The target is an L,D-TPase catalytic domain-containing protein from an Acidobacteriota bacterium.

Target sequence: MVMTRYERRQLKWIKVSEPIPVVVGRTGMAWDPGLRREHADRYPGPIKHEGDGRSPAGVFQLKRGTFGFATELPGSRFYMPLTSTIECVDDPDSRYYGRIVDRASVDHMDWKSSEKMSSIPQYRWGVVVNYNMDQPVRGDGSCVFLHEWSGPANGTAGCTAISPHDIEDLVRWVDGEGRAVLVQLPKREYQRFRIHWQLPALD

Starting nanobody, numbered sequentially along the chain: EVQLVESGGGLVQPGGSLRLSCAASGGTISLSQLGWFRQAPGKEREFVAAIHVFLRITAYADSVKGRFTISADNSKNTAYLQMNSLKPEDTAVYYCAKAKDDDTVDWGQGTLVTVSS

Structure prediction before any mutation:
Amino acid sequence: MVMTRYERRQLKWIKVSEPIPVVVGRTGMAWDPGLRREHADRYPGPIKHEGDGRSPAGVFQLKRGTFGFATELPGSRFYMPLTSTIECVDDPDSRYYGRIVDRASVDHMDWKSSEKMSSIPQYRWGVVVNYNMDQPVRGDGSCVFLHEWSGPANGTAGCTAISPHDIEDLVRWVDGEGRAVLVQLPKREYQRFRIHWQLPALD
Amino acid sequence: EVQLVESGGGLVQPGGSLRLSCAASGGTISLSQLGWFRQAPGKEREFVAAIHVFLRITAYADSVKGRFTISADNSKNTAYLQMNSLKPEDTAVYYCAKAKDDDTVDWGQGTLVTVSS
Repeated sequence: MVMTRYERRQLKWIKVSEPIPVVVGRTGMAWDPGLRREHADRYPGPIKHEGDGRSPAGVFQLKRGTFGFATELPGSRFYMPLTSTIECVDDPDSRYYGRIVDRASVDHMDWKSSEKMSSIPQYRWGVVVNYNMDQPVRGDGSCVFLHEWSGPANGTAGCTAISPHDIEDLVRWVDGEGRAVLVQLPKREYQRFRIHWQLPALD
Repeated sequence: EVQLVESGGGLVQPGGSLRLSCAASGGTISLSQLGWFRQAPGKEREFVAAIHVFLRITAYADSVKGRFTISADNSKNTAYLQMNSLKPEDTAVYYCAKAKDDDTVDWGQGTLVTVSS
């Protein structure tokens, strides 16, 4: 898989990066249930759920911020430094399911599982992917990020991962724009939807 | 064929506000790239704002950032340009534009905005 960055210039897409290698979930990709439910016949293949080892296919806002181990990112209001109390709740039975919380600020912890984000080496730089976060559906999946890979052949549990250098560039680029969007699709589906969704042409 | 009809132009004092509408017919805007352009007398048509309705990505000319907001309402098949803090240099005919698959653009007929005391 590859990732390429584009910027809008008026009514056109301008390529602003070379394609970079990406790894996705170790079992591949699965459709965002919200996108699939509207037109199930258009979106063949599995639907994403918690624990499936699949990265979400669809269109996701990068509006929830960036994060990492540095105590600050100068010039950024979007960056959240990961302290030891920052968790992403992946317990479907919690009222905080799919949220990034500071447990020190939560009155009643009701979750039995979470990602303790500062303890995960691949979260040195990251971008929050807005998957199942606005109106979370219990069990549809949680804690989806763009982050650093553990290696170029090592699939993830469901996040999308890139090299250490490339994730830092992405964090700085997303933070500077403030309104980036991730379009994440298998190549076949990207080509099928490209004209209809008015996406950038791939060379 | 998609037809675009602009409305909402008029005469306004400096510092005032207007909202332009671009109603589309003959096709939906929900998967469209739409924009506003303007042309002042004796000048070239210039870009004002654009929206990719499906992706919710917007772009603005530097001269209007922070003052103008582009939006779309899929239920009314209409795009909008909210123009605040208007200046005399914003005086122009404003055109709605829709990108087509072949890199050409459908244009509306335009609506005149005059900012003067």

All structures and changes in binding described here are computed predictions, not measurements.

## Candidate 1: A50G, I51L, I57P

With A50G, I51L and I57P in CDR2, predicted affinity falls sharply. In the parent, here the starting design, A50 rests on target Q10, I51 grazes target R8, and I57 lies against target R8, W13 and V181. The candidate yields no reliable bound structure. Glycine and proline could both remove packing and disturb the backbone, but no single change can be blamed.

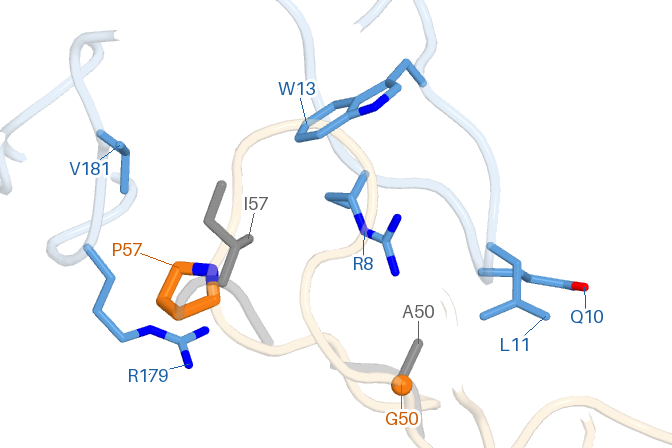
I57P and A50G overlaid on the parent's pose near target R8, Q10, W13 and V181, with old side chains gray, new ones orange and target residues blue. Each close-up shows one of several predicted models, with close polar atoms joined by dashes; the discussion ignores those that don't recur across predictions.

## Candidate 2: G35Q

G35Q, in CDR1, is expected to give a much weaker binder. The parent's glycine only brushes target L11, and with glutamine the complex cannot be modelled with confidence. There is probably too little room for a long polar side chain.

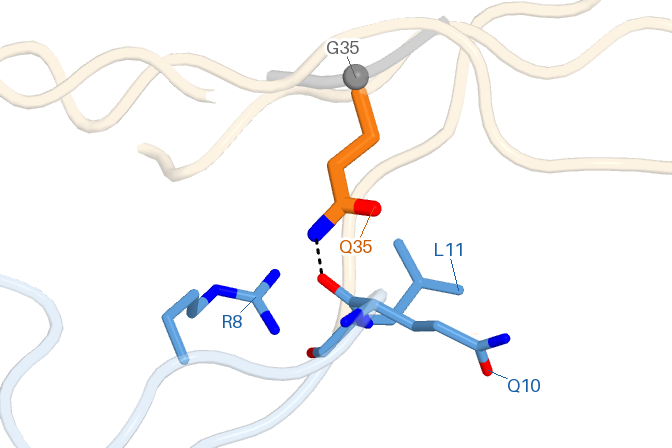
G35Q beside target R8, Q10 and L11.

## Candidate 3: L55F

L55F, in CDR2, comes out far behind in the prediction. The leucine nestles against target W13, V59 and L199, while its backbone hydrogen-bonds to target Q61. Phenylalanine is also hydrophobic, yet no dependable pose emerges, suggesting that this patch cannot accommodate a larger, rigid ring.

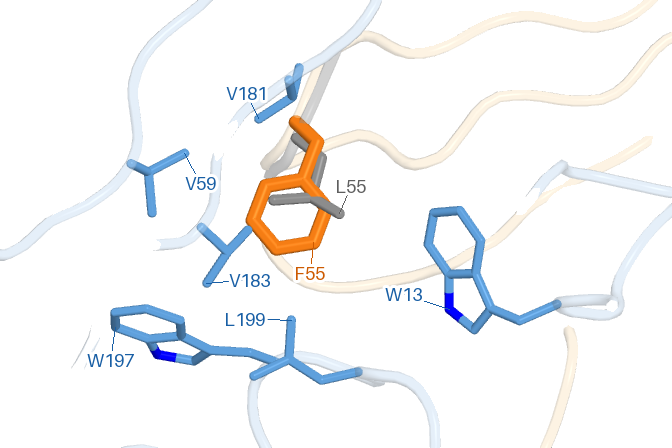
L55F among target W13, V59, V183 and L199.

## Candidate 4: Q33I, D101G

Q33I in CDR1 and D101G in CDR3 leave predicted affinity about level. Isoleucine gives up glutamine's hydrogen bond to target R8 but adds packing on target L11, which binder V105 now meets too. Glycine loses the aspartate's contact with target I195. Gains and losses may cancel, and the parent stays.

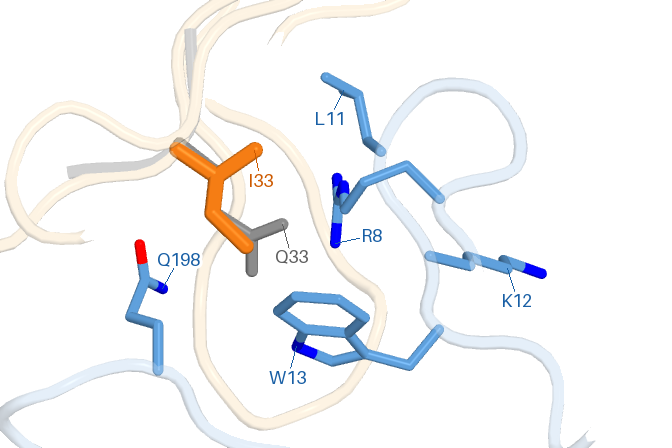
Q33I near target R8, L11 and Q198.

## Candidate 5: F54P, K100E

With F54P in CDR2 and K100E in CDR3, the candidate scores about the same as the parent and is not kept. Proline retains the ring's contact with target W197 but not with target V59. Binder L55 gains packing on target V183 and loses its bond to target Q61. Position 100 only skims target Q198 with either charge, which may explain why the reversal is tolerated.

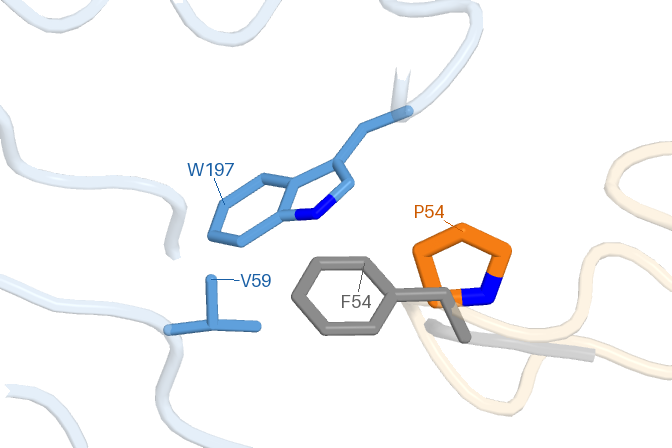
F54P next to target V59 and W197.

## Candidate 6: G35Q, A50P, V105N

G35Q, A50P and V105N, one in each CDR, are predicted to impair binding severely. Parent G35 and V105 lie at the fringe of target L11, and A50 touches target Q10. No credible complex is found. Since G35Q does this alone, little can be learned about the other two.

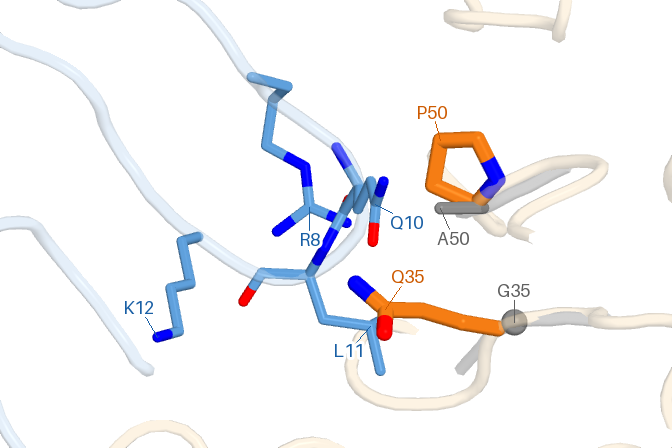
G35Q and A50P overlaid on the parent's pose near target R8, Q10 and L11.

## Candidate 7: L31G, G35D, L55F

L31G and G35D in CDR1, together with L55F, score far below the parent. Again the bound structure is uncertain. Glycine removes the side chain that covers target H196 and W197, and aspartate puts a charge near the nonpolar target L11. Both could hurt, but L55F alone suffices to explain the result.

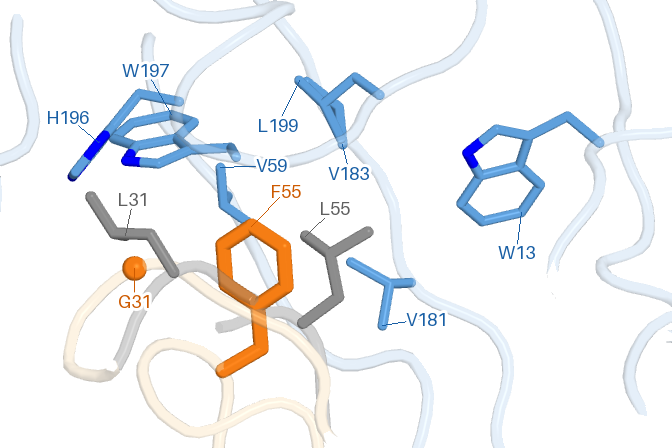
L55F and L31G with target W13, V59, H196, W197 and L199.

## Candidate 8: L31N, T58A

L31N in CDR1 and T58A in CDR2 are predicted to improve binding. Asparagine gives up leucine's contact with target W197 but stays against target H196 and hydrogen-bonds to it. Position 58, previously just within reach of target R179, now bonds to it through the backbone. These polar links may outweigh losses elsewhere, including the bond from binder A99 to target Q198. Both changes enter the new parent.

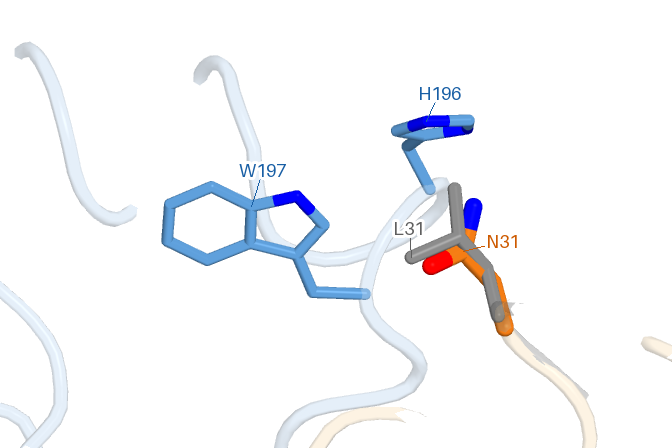
L31N beside target H196 and W197.

## Candidate 9: N31Y, Q33M, T104S

With N31Y and Q33M in CDR1 and T104S in CDR3, predicted affinity rises. Tyrosine covers both target H196 and W197, trading the hydrogen bond to H196 for one to target H39. Methionine cannot make glutamine's bond to target R8, but it reaches target W13, keeps contact with R8 and L11, and makes a backbone bond to target Q198. The backbones of binder A50 and I57 now bond to target R8, and that of A99 to target Q198.

Position 104 has no lasting contact either way, so fuller hydrophobic packing from CDR1 is the likelier cause, though no change is isolated. All three carry forward.

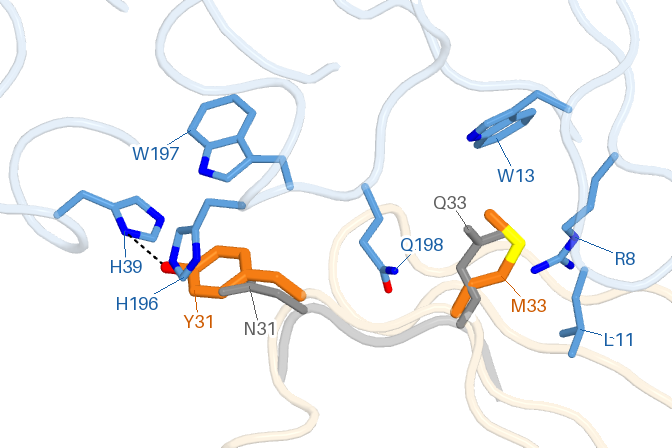
Q33M and N31Y with target R8, L11, W13, H39, H196 and W197.

## Candidate 10: A59W

A59W, in CDR2, comes out ahead in the prediction. Alanine hardly reaches target R8, whereas tryptophan lies against target R8 and Q10 and hydrogen-bonds to the Q10 backbone. Its broad ring suits these long side chains, and its NH can donate to a carbonyl. This apparently outweighs the loss of the contacts that binder M33, A50 and I57's backbone made with target R8. The candidate becomes the parent.

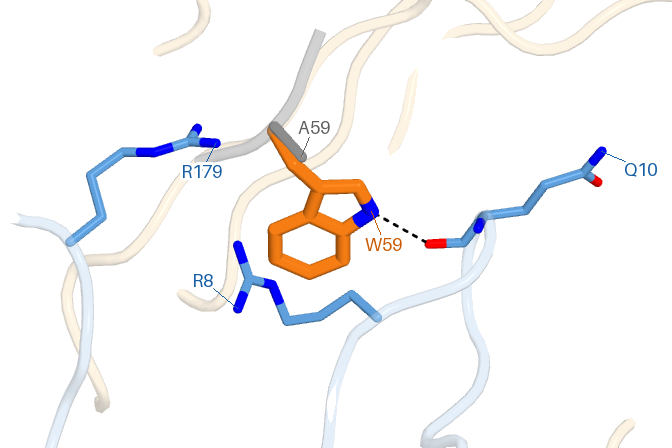
A59W with target R8, Q10 and R179.

## Candidate 11: L34V, F54D, D103E

L34V, F54D and D103E, spread over the three CDRs, are expected to give a far weaker binder. No trustworthy pose is obtained. Parent L34 and D103 only graze target L11 and K12, respectively, while F54 sits on target V59 and W197. F54D is the main suspect: this nonpolar surface tolerates proline in candidate 5 but would poorly accommodate a charge.

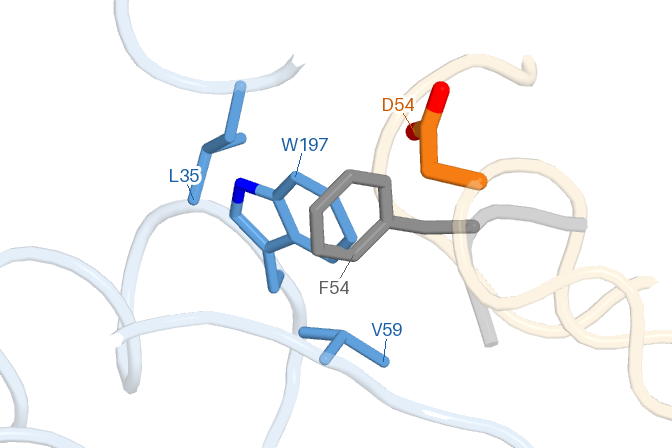
F54D near target L35, V59 and W197.

## Candidate 12: W59A, A99P

W59A, paired with A99P in CDR3, scores below the parent. Proline preserves alanine's packing on target L11 and backbone bond to target Q198. Removing tryptophan forfeits its hold on target R8 and Q10, although the earlier R8 contacts return. This mirrors candidate 10 and points to W59A as the likely cause.

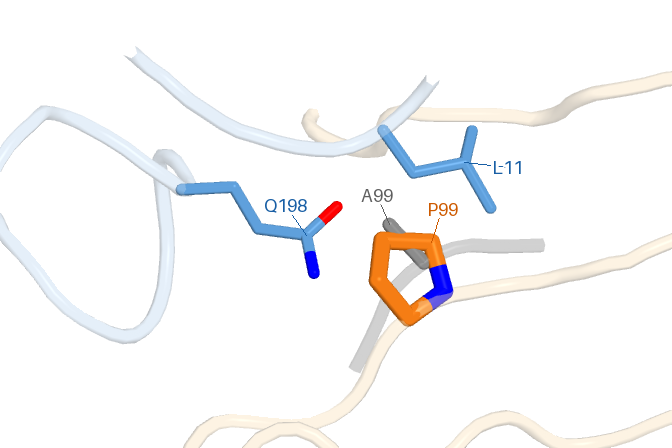
A99P beside target L11 and Q198.

## Candidate 13: G35A, A99G

With G35A and A99G, predicted affinity falls. The pair in effect moves a methyl group around target L11: position 35 gains packing there, while position 99 loses it and keeps its bond to target Q198. Binder framework residue F37 also loses L11, so even alanine at 35 may crowd the site, though A99G could be responsible.

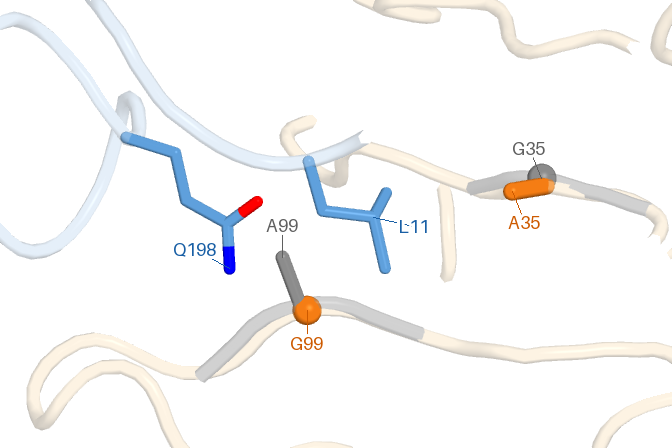
A99G and G35A near target L11 and Q198.

## Candidate 14: M33V, L34I

M33V and L34I, in CDR1, are predicted to impair binding. Valine only brushes target L11 and Q198, losing methionine's packing on target L11 and W13 and its backbone bond to Q198. Position 34 loses merely a marginal touch on L11, so valine's short reach is the more plausible explanation.

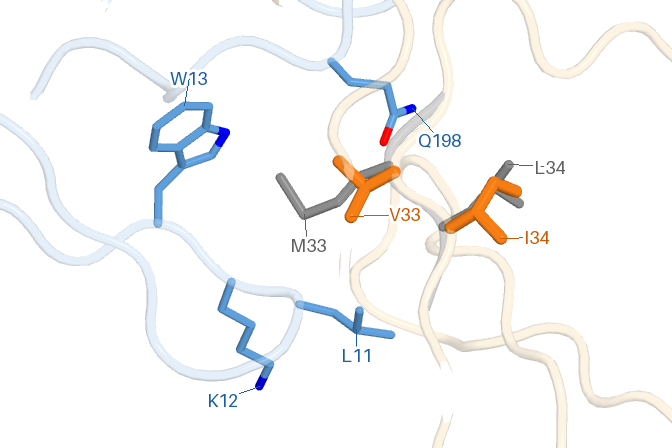
M33V and L34I with target L11, W13 and Q198.

## Candidate 15: M33Q, A58T, W59A

Restoring three starting residues through M33Q, A58T and W59A comes out behind in the prediction. Glutamine hydrogen-bonds to target R8 and Q198 but gives up methionine's packing on target L11 and W13. Tryptophan's contacts vanish, and position 58 has no stable contact in either model. The added polar bonds apparently do not compensate, although W59A alone could account for the drop.

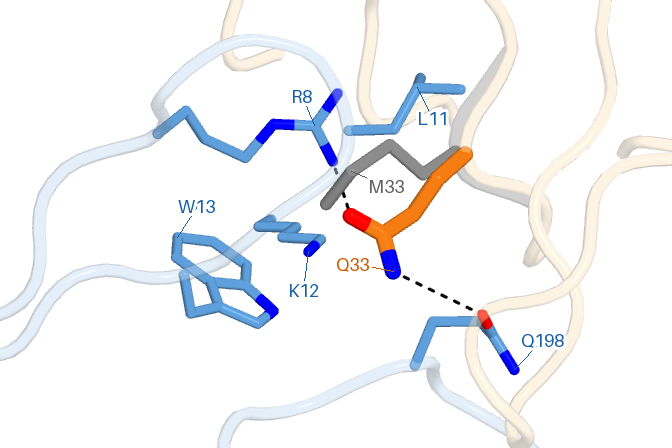
M33Q among target R8, L11, W13 and Q198.

## Candidate 16: Y31H

Y31H makes no real difference to predicted binding. Both rings lie against target H196 and W197, and tyrosine's earlier bond to target H39 is absent from the current parent's model. Ring packing seems to matter more than the hydroxyl. The parent stays.

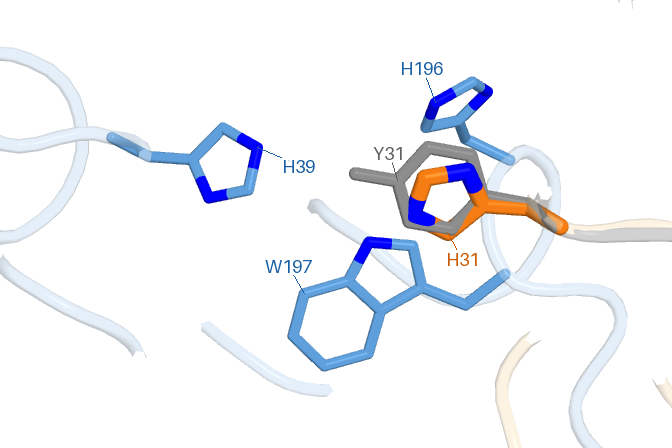
Y31H with target H39, H196 and W197.

## Final design and target preferences

The best design is candidate 10, which carries L31Y, Q33M, T58A, A59W and T104S. It is expected to be a much stronger binder than the start, and its interface is modelled with confidence.

Final sequence: EVQLVESGGGLVQPGGSLRLSCAASGGTISYSMLGWFRQAPGKEREFVAAIHVFLRIAWYADSVKGRFTISADNSKNTAYLQMNSLKPEDTAVYYCAKAKDDDSVDWGQGTLVTVSS

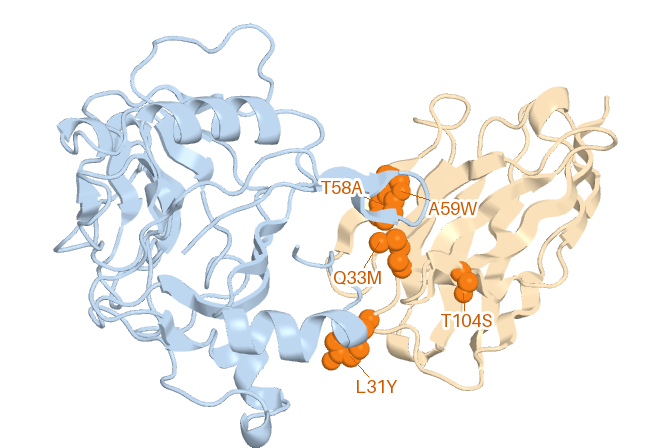
The final complex, target pale blue and binder pale orange, with side chains that differ from the start as orange spheres.

The predictions favor a largely hydrophobic binder surface secured by hydrogen bonds involving backbone atoms. The clearest single gain is tryptophan at binder position 59, against target R8 and Q10. They also favor a tyrosine or histidine ring at 31 over target H196 and W197, and a long, flexible methionine at 33 reaching target L11 and W13.

In CDR2, binder L55 fits the patch of target W13, V59, V181 and L199, with I57 alongside and a nonpolar residue at 54 on target W197. Binder H52 bonds to the backbone of target W197 and Q198. Binder F37, A99 and V105 surround target L11, apparently best with glycine at 35, while F47 rests on target Q10.

The clearest things to avoid are glutamine at binder position 35 and phenylalanine at 55, each of which alone sharply lowers predicted affinity, and shrinking W59 to alanine. A charge at 54, valine at 33 and proline at 50 or 57 also look unfavorable, but are seen only alongside other changes.